Side-chain changes in a minibinder designed against a sigma factor

The target is an RNA polymerase sigma-70 factor (ECF subfamily) from Verrucomicrobiae, or possibly one domain of it.

Target sequence: MPDADAAAMQRLAKGDDLALNEIMARWQDRLAAFLWHMTHDHTTAGDLAQETFVRLYQHRHRYRPQAAFSSYLFRIARHLLANHWRWQKRHPAASLDSLTEGGLDQPATTQAPDESLSQAETAREVQRAIASLPNELREALVLFTYQDLGYRQMADILDCSEKAVETRLYRARQLLKEKLANLAQG

Starting minibinder sequence: SDEMLRQAGLNPEGYRQAMRILSPAERREFERAVREGDRETVRRLIQPFKDLRLYYQLQGMIR

Co-folded model of the target and the binder:
Amino acid sequence: MPDADAAAMQRLAKGDDLALNEIMARWQDRLAAFLWHMTHDHTTAGDLAQETFVRLYQHRHRYRPQAAFSSYLFRIARHLLANHWRWQKRHPAASLDSLTEGGLDQPATTQAPDESLSQAETAREVQRAIASLPNELREALVLFTYQDLGYRQMADILDCSEKAVETRLYRARQLLKEKLANLAQG
Amino acid sequence: SDEMLRQAGLNPEGYRQAMRILSPAERREFERAVREGDRETVRRLIQPFKDLRLYYQLQGMIR
């Protein structure tokens, strides 16, 4: 329902601050999931999601209704994510501490095996493999796979051609196949 | 419906694949959660499907 988000943004721009609550109710979980897939740190993902909505509010007059709201929202989130990665590069000691708290290492491999445990282990290994991707490939993979966005929207969000989207997805998938090869044996 | 797809973050084919993986009890819980706007339950039921879907796609087992 793209028109509901556009209508809420117009109300927000006219001073109806309650429209932000409607937008957050529709998008908060999905945005946080994207940011978690990119950071693998629940605290960082939550902080970036909150800042995304702050930026959305601050720039509420800039939204153009002909553009998909999801594209606008994810462009803001992506910008903040890039700033976060630049900050991490300048502060390596702080980033190392954050990585150990990411929550990716919650194995239950010592339990008796059954079907649900095997699926949970597969899901965790998929996330570890995604976390190992270069950021540009990971962004494309996450938008396509977890946000179910099409190539045109992704090209808008990523500020690249649809061909570049296709190429990034291809490379991401090849790397993931390599990283996950051992799960297929076992 | 279009609202169920939006809340799950799935296209029509993805929705069909997710419903094949959920147990009958989980499908009933999902449908209730969509009707009632219980976004946390929708997210909880769908997130592991998306991880597994990616894995099976990489193995050439599904599209």

All structures and binding effects described here are predicted by computation, and none has been measured.

The first variant, Q57E, is expected to be a weaker binder than the starting design. Q57, in the binder's fourth helix, has no stable contact with the target, and the glutamate variant cannot be placed on the target with confidence, so the contacts offer no explanation. The starting design remains the template, the best design so far and the basis of the next variant.

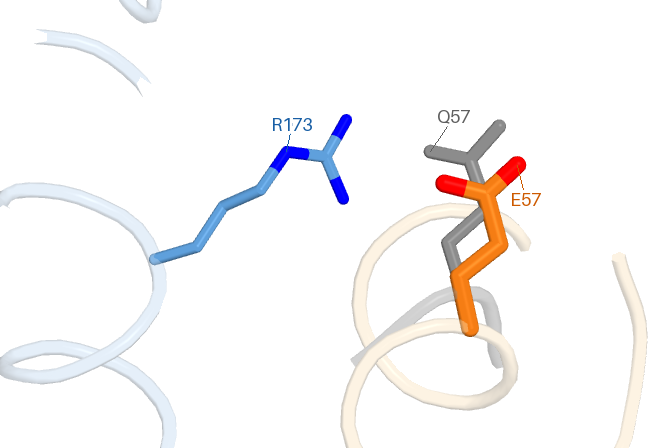
Q57E near target R173, with the old side chain in gray, the new one in orange and target residues in blue. Here and below, any dashes link polar atoms that lie close in one sampled model; the discussion ignores those that don't recur across predictions.

The predicted effect of P48K is strongly positive. The proline, also in helix 4, makes no lasting target contact, whereas the lysine lies against target Q119. That glutamine also gains hydrogen bonds from the binder's Y56 side chain and I21 backbone, while binder R43 forms a salt bridge with target D29. Proline lacks a backbone amide hydrogen and disturbs helices, so its removal may matter as much as the lysine itself. This variant becomes the template.

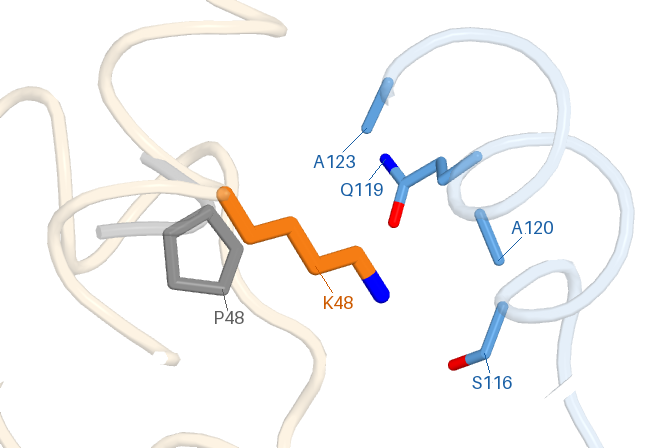
P48K with target S116, Q119, A120 and A123.

Q7E is predicted to be harmless but of no benefit. Neither glutamine nor glutamate at this position in helix 1 holds a contact with the target, so the added charge has no steady partner there. The template keeps Q7.

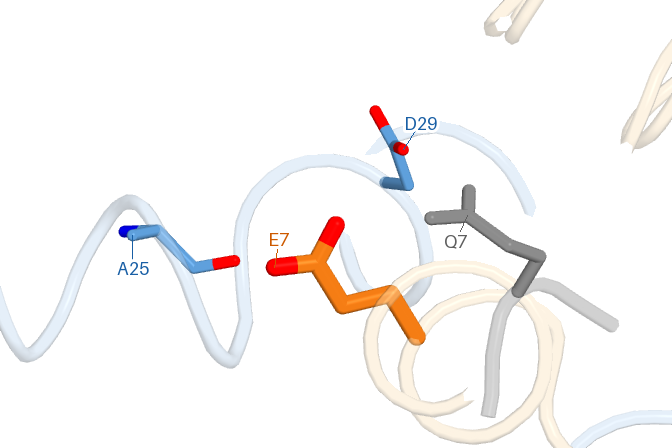
Q7E with target A25 and D29, the old binder superimposed on the new pose.

With Q57L, predicted binding is essentially unchanged. Like the glutamine, the leucine does not settle against the target, which suggests that a hydrophobic side chain finds nothing to cover here. The change is not kept.

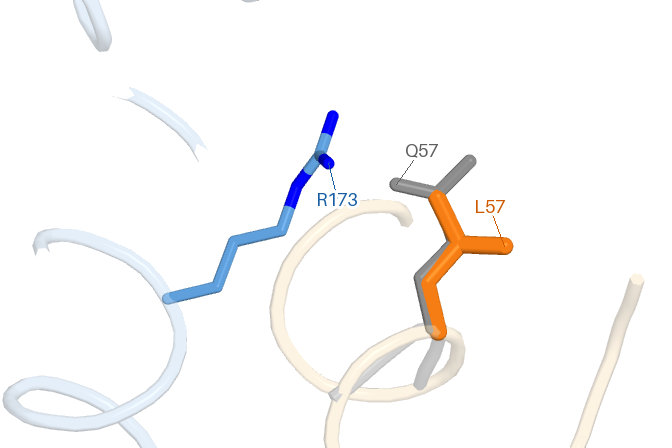
Q57L near target R173.

Y55F has a neutral predicted effect. The tyrosine, in helix 4, rests against target T122, V126, L180 and L183 and hydrogen-bonds to the backbone of A184. Phenylalanine loses that bond but keeps the packing, while binder R53 gains a bond to the target's T145 backbone and binder Q59 meets A184. The ring appears to matter more than the hydroxyl. The template retains tyrosine.

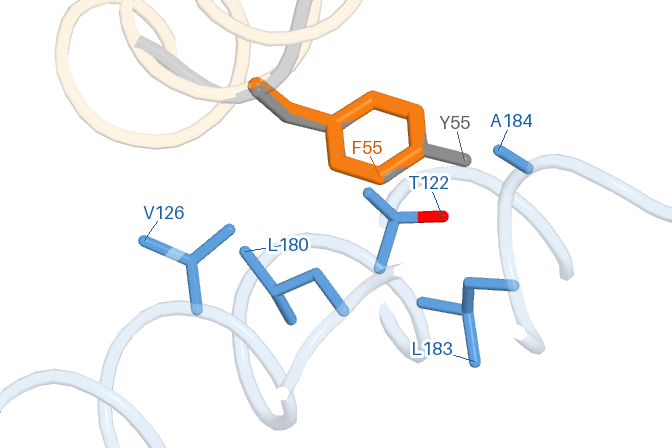
Y55F with target T122, V126, L180, L183 and A184.

L58F is predicted to be harmful and is discarded. The leucine, further along helix 4, sits against target R173 and L176, and phenylalanine extends the contact to K177 and L180. Touching more of the target is therefore no advantage in itself; the large, rigid ring may fit this site awkwardly.

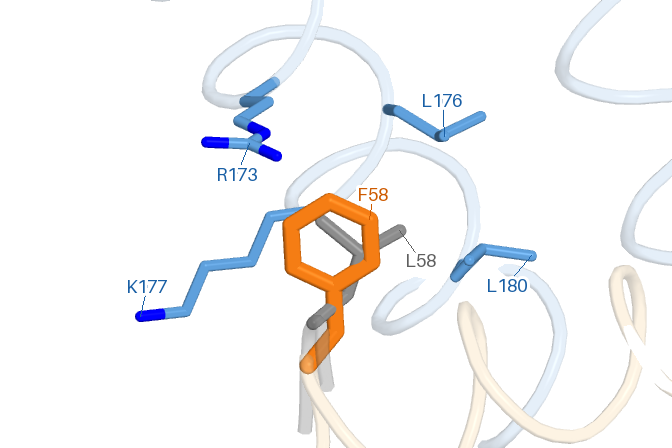
L58F with target R173, L176, K177 and L180.

Q59K is expected to bind about as well as the template, which stands. The glutamine only grazes target L180 and A184, and the lysine similarly grazes L180 and A181. These nonpolar residues offer a positive charge no partner. Binder R53 gains its bond to the target's T145 backbone here too.

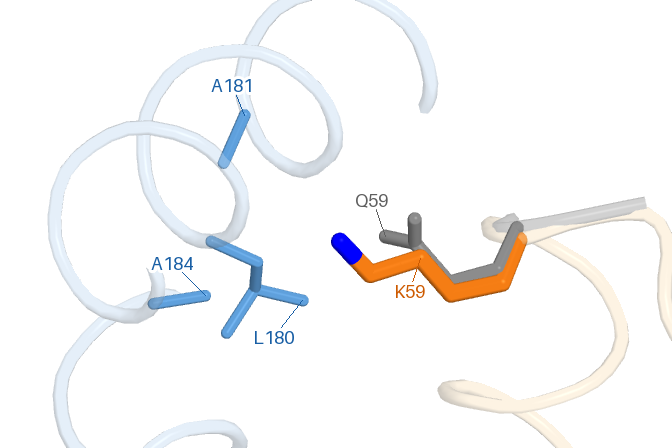
Q59K with target L180, A181 and A184.

For R44F, the predicted effect is negligible. A glancing contact between this helix 4 arginine and target T109 gives way to an equally faint one between the ring and target Q106, suggesting a peripheral position. Binder R53 bonds to the target's T145 backbone and binder L54 reaches target L141, but the change is not adopted.

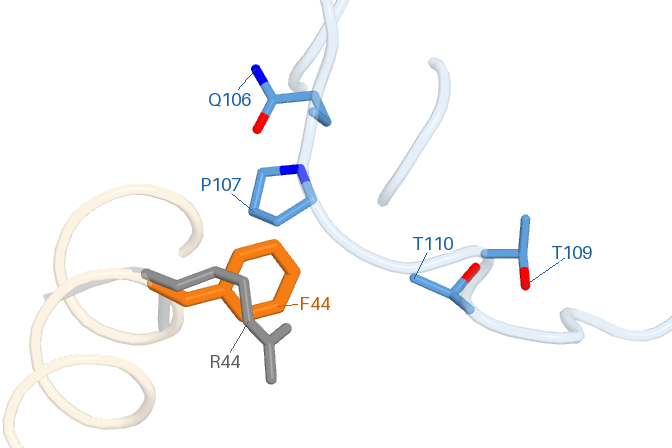
R44F with target Q106, P107, T109 and T110.

R39K is predicted to be harmless, though not helpful enough to keep. The arginine, in helix 4, forms a salt bridge with target D29, which the shorter lysine only brushes. Either this bridge contributes little or the retained positive charge is sufficient.

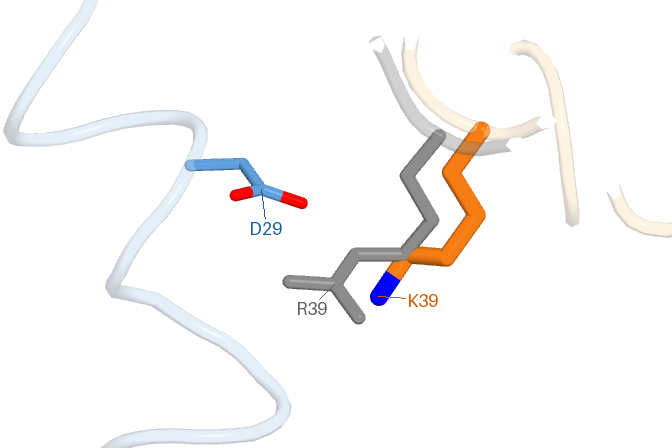
R39K with target D29.

P24N leaves predicted binding, and the template, as they are. Neither residue at this position in helix 3 engages the target, although binder R53 again bonds to the target's T145 backbone. Removing a proline is evidently not useful everywhere.

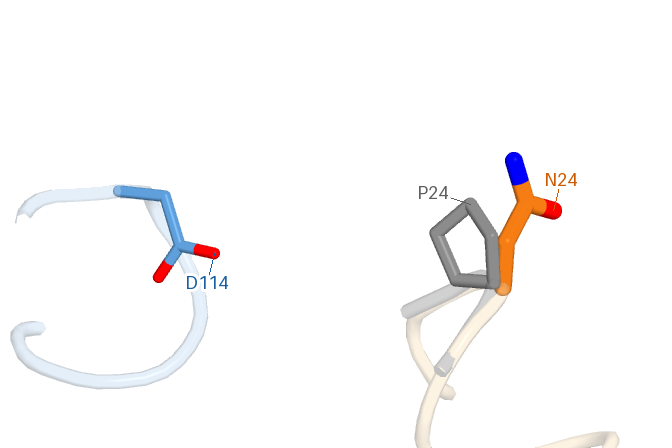
P24N near target D114.

The L52S variant is expected to be a much weaker binder and is dropped. The leucine, in helix 4, packs against target Q119 and T122, while the small, polar serine holds neither. The hydrogen bonds from binder I21 and Y56 to Q119 also disappear, and gains at binder Q7, R53 and L54 do not compensate. The leucine probably both buries this surface and supports the contacts around it.

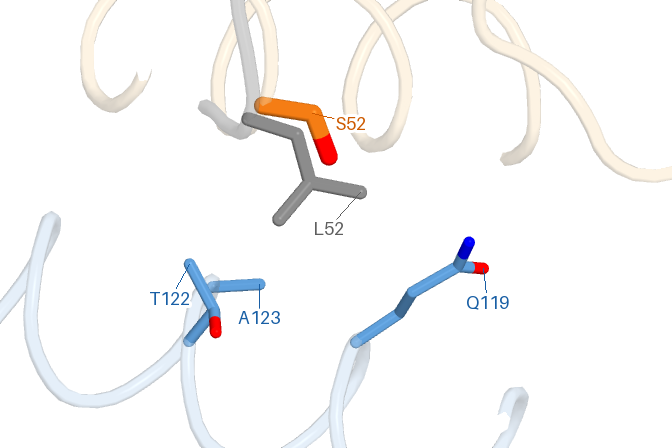
L52S with target Q119, T122 and A123.

L58S is predicted to make little difference. Serine gives up the leucine's packing on target R173 and L176, only skimming L176, K177 and L180. Nearby contacts rearrange: binder L54 moves from target T145 to L141 and L176, and binder Q59 bonds to the target's K177 backbone, while binder R53 loses its salt bridge to target D148 and binder Y55 leaves target V126. Position 58 seems to tolerate shrinking better than enlargement, perhaps because its neighbors can adjust. The template keeps leucine.

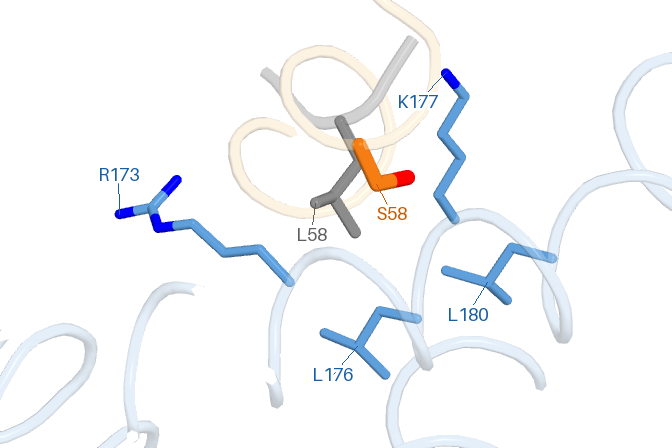
L58S with target R173, L176, K177 and L180.

A18M is neutral in its predicted effect and is not retained. Even the long methionine makes no steady target contact from this position in helix 2, and the only gain is indirect, between binder L54 and target L141.

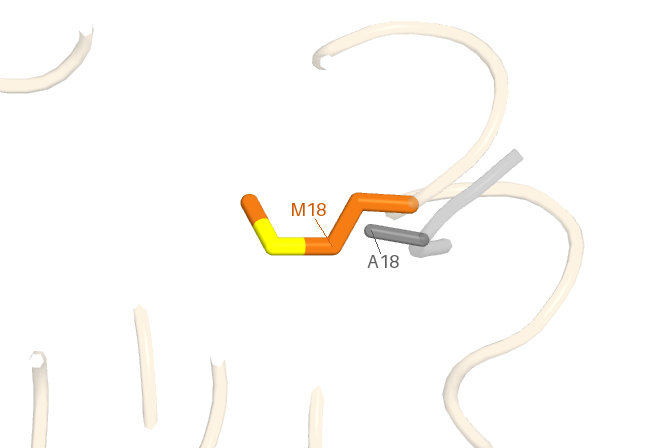
A18M, with no target residue close enough to be drawn.

Q57E, now made on the template containing K48, is predicted to be harmless. Where glutamine has no partner, glutamate forms a salt bridge with target R173, yet brings no net gain, possibly because exposed charges are already well solvated. The same change is unfavorable in the starting design, so its effect appears to depend on the rest of the binder. Q57 stays.

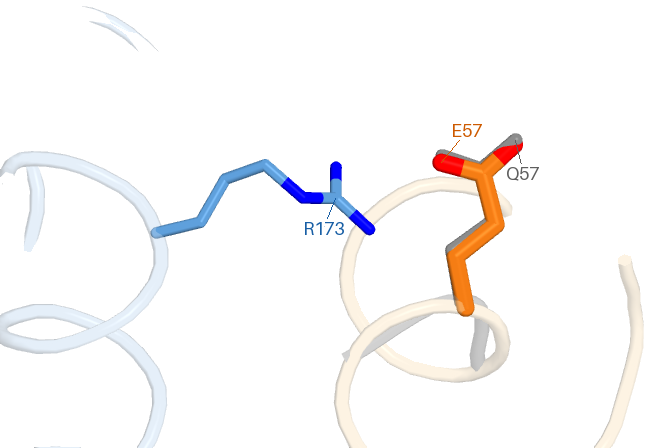
Q57E with target R173.

The D51E variant is expected to be neither a stronger nor a weaker binder. The aspartate, in helix 4, hydrogen-bonds to target Q127 and Y146 and packs against both, as well as A123 and V126. Glutamate preserves the bonds and all the packing except that on Q127, while binder L52 and L54 reach target A123 and I130, respectively. Either length seems able to present the carboxylate, and aspartate is retained.

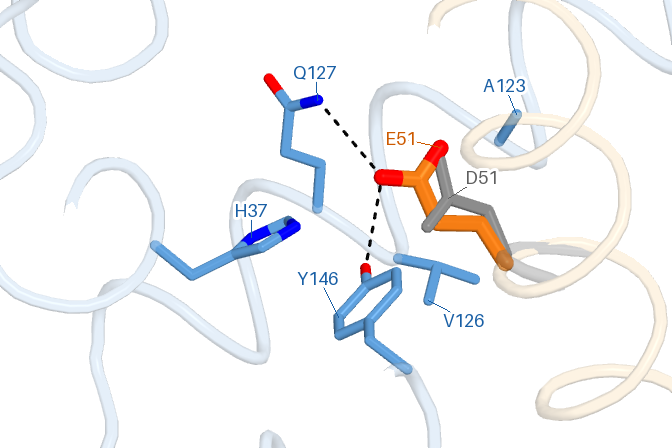
D51E with target H37, A123, V126, Q127 and Y146.

S23T has no appreciable predicted effect. This loop serine lightly touches target S116, and threonine instead lightly touches target Q119. Binder Y56 loses its hydrogen bond to Q119, suggesting that this bond alone is dispensable. The template is unaltered.

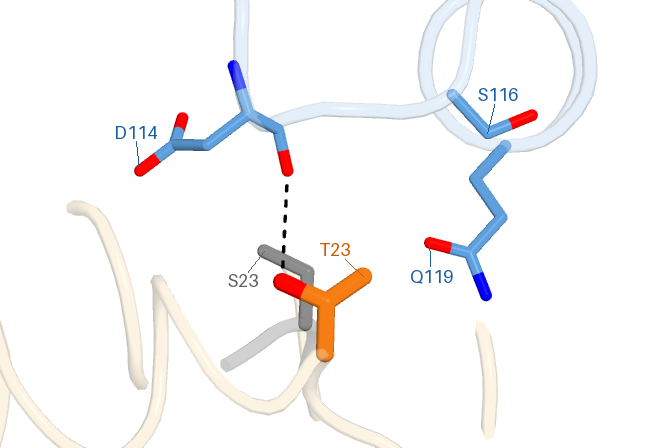
S23T with target D114, S116 and Q119.

A8L is predicted to be helpful. The alanine, in helix 1, has no stable target contact, but leucine reaches target D29, and neighboring binder Q7 settles against target A25 and R26. Binder R53 gains its bond to the target's T145 backbone, while the binder's I21 backbone bond to target Q119 and R43 packing on D29 are lost. Leucine cannot pair with the aspartate's charge, so the benefit plausibly comes from a closer fit of helix 1. This variant becomes the template.

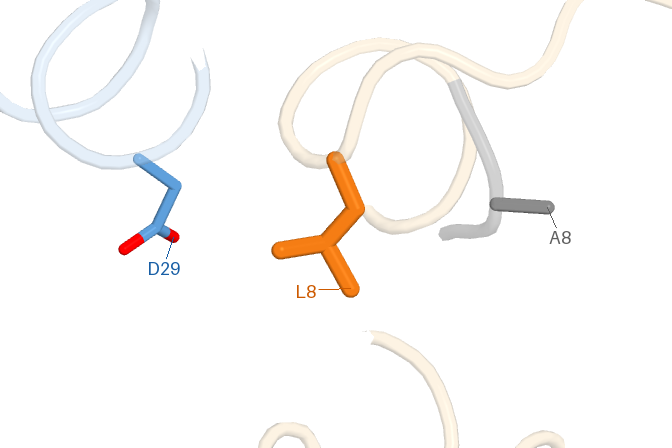
A8L with target D29, the old binder superimposed on the new pose.

For I21A, the predicted effect is strongly negative, and the change is rejected. The isoleucine, in helix 2, makes only marginal contact with target Q119, and alanine makes none. Binder Q7 also leaves target A25, and binder Y56 loses its bond to Q119. These small losses do not readily explain so large an effect; isoleucine may help hold the binder's own helices in place.

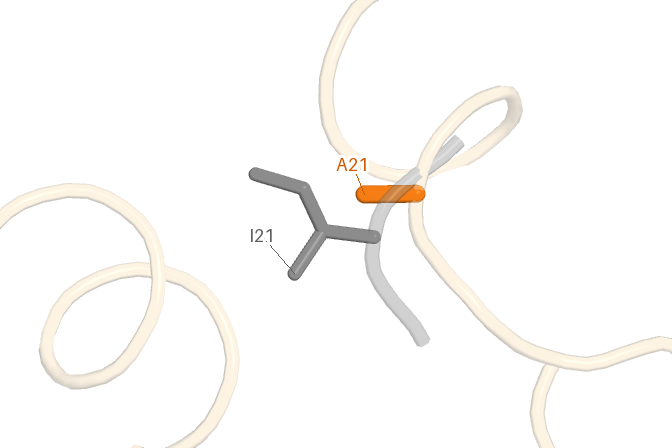
I21A, with no target residue close enough to be drawn.

The best design overall is A8L + P48K, which has a confidently modelled interface and is expected to be a much stronger binder than the starting design.

Final sequence: SDEMLRQLGLNPEGYRQAMRILSPAERREFERAVREGDRETVRRLIQKFKDLRLYYQLQGMIR

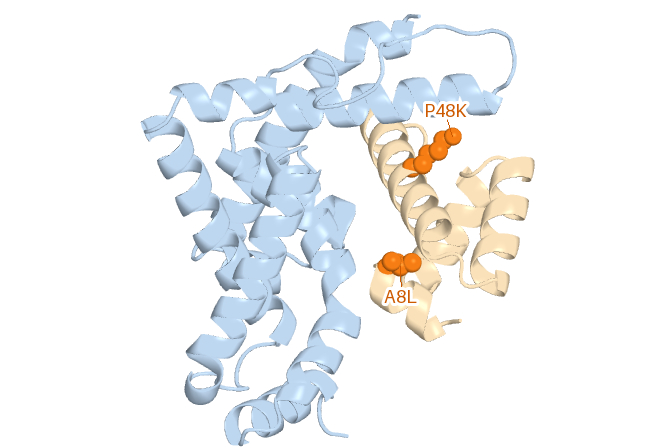
The final complex, with the target in pale blue, the binder in pale orange and the side chains that differ from the start as orange spheres.

Against this target, the predictions favor an interface carried mainly by binder helix 4. They favor lysine over proline at position 48, beside target Q119, and leucine at 52 to cover target Q119 and T122. Either tyrosine or phenylalanine serves at 55, against target T122, V126, L180 and L183, and either acidic residue at 51, bonding to target Q127 and Y146. Binder K50 and R53 meet the target's D148 and nearby backbone, and binder L54 covers target L141 and T145, although these three positions are not varied. Outside this helix, leucine is preferred to alanine at 8, next to target D29, and isoleucine to alanine at 21.

The predictions disfavor trimming binder L52 to serine or I21 to alanine, and enlarging L58 to phenylalanine. The changes tried at binder positions 7, 18, 23, 24, 39, 44, 57 and 59 bring no predicted gain, even when one adds a salt bridge. What they reward is a close fit beside target Q119 and D29, rather than simply more contacts.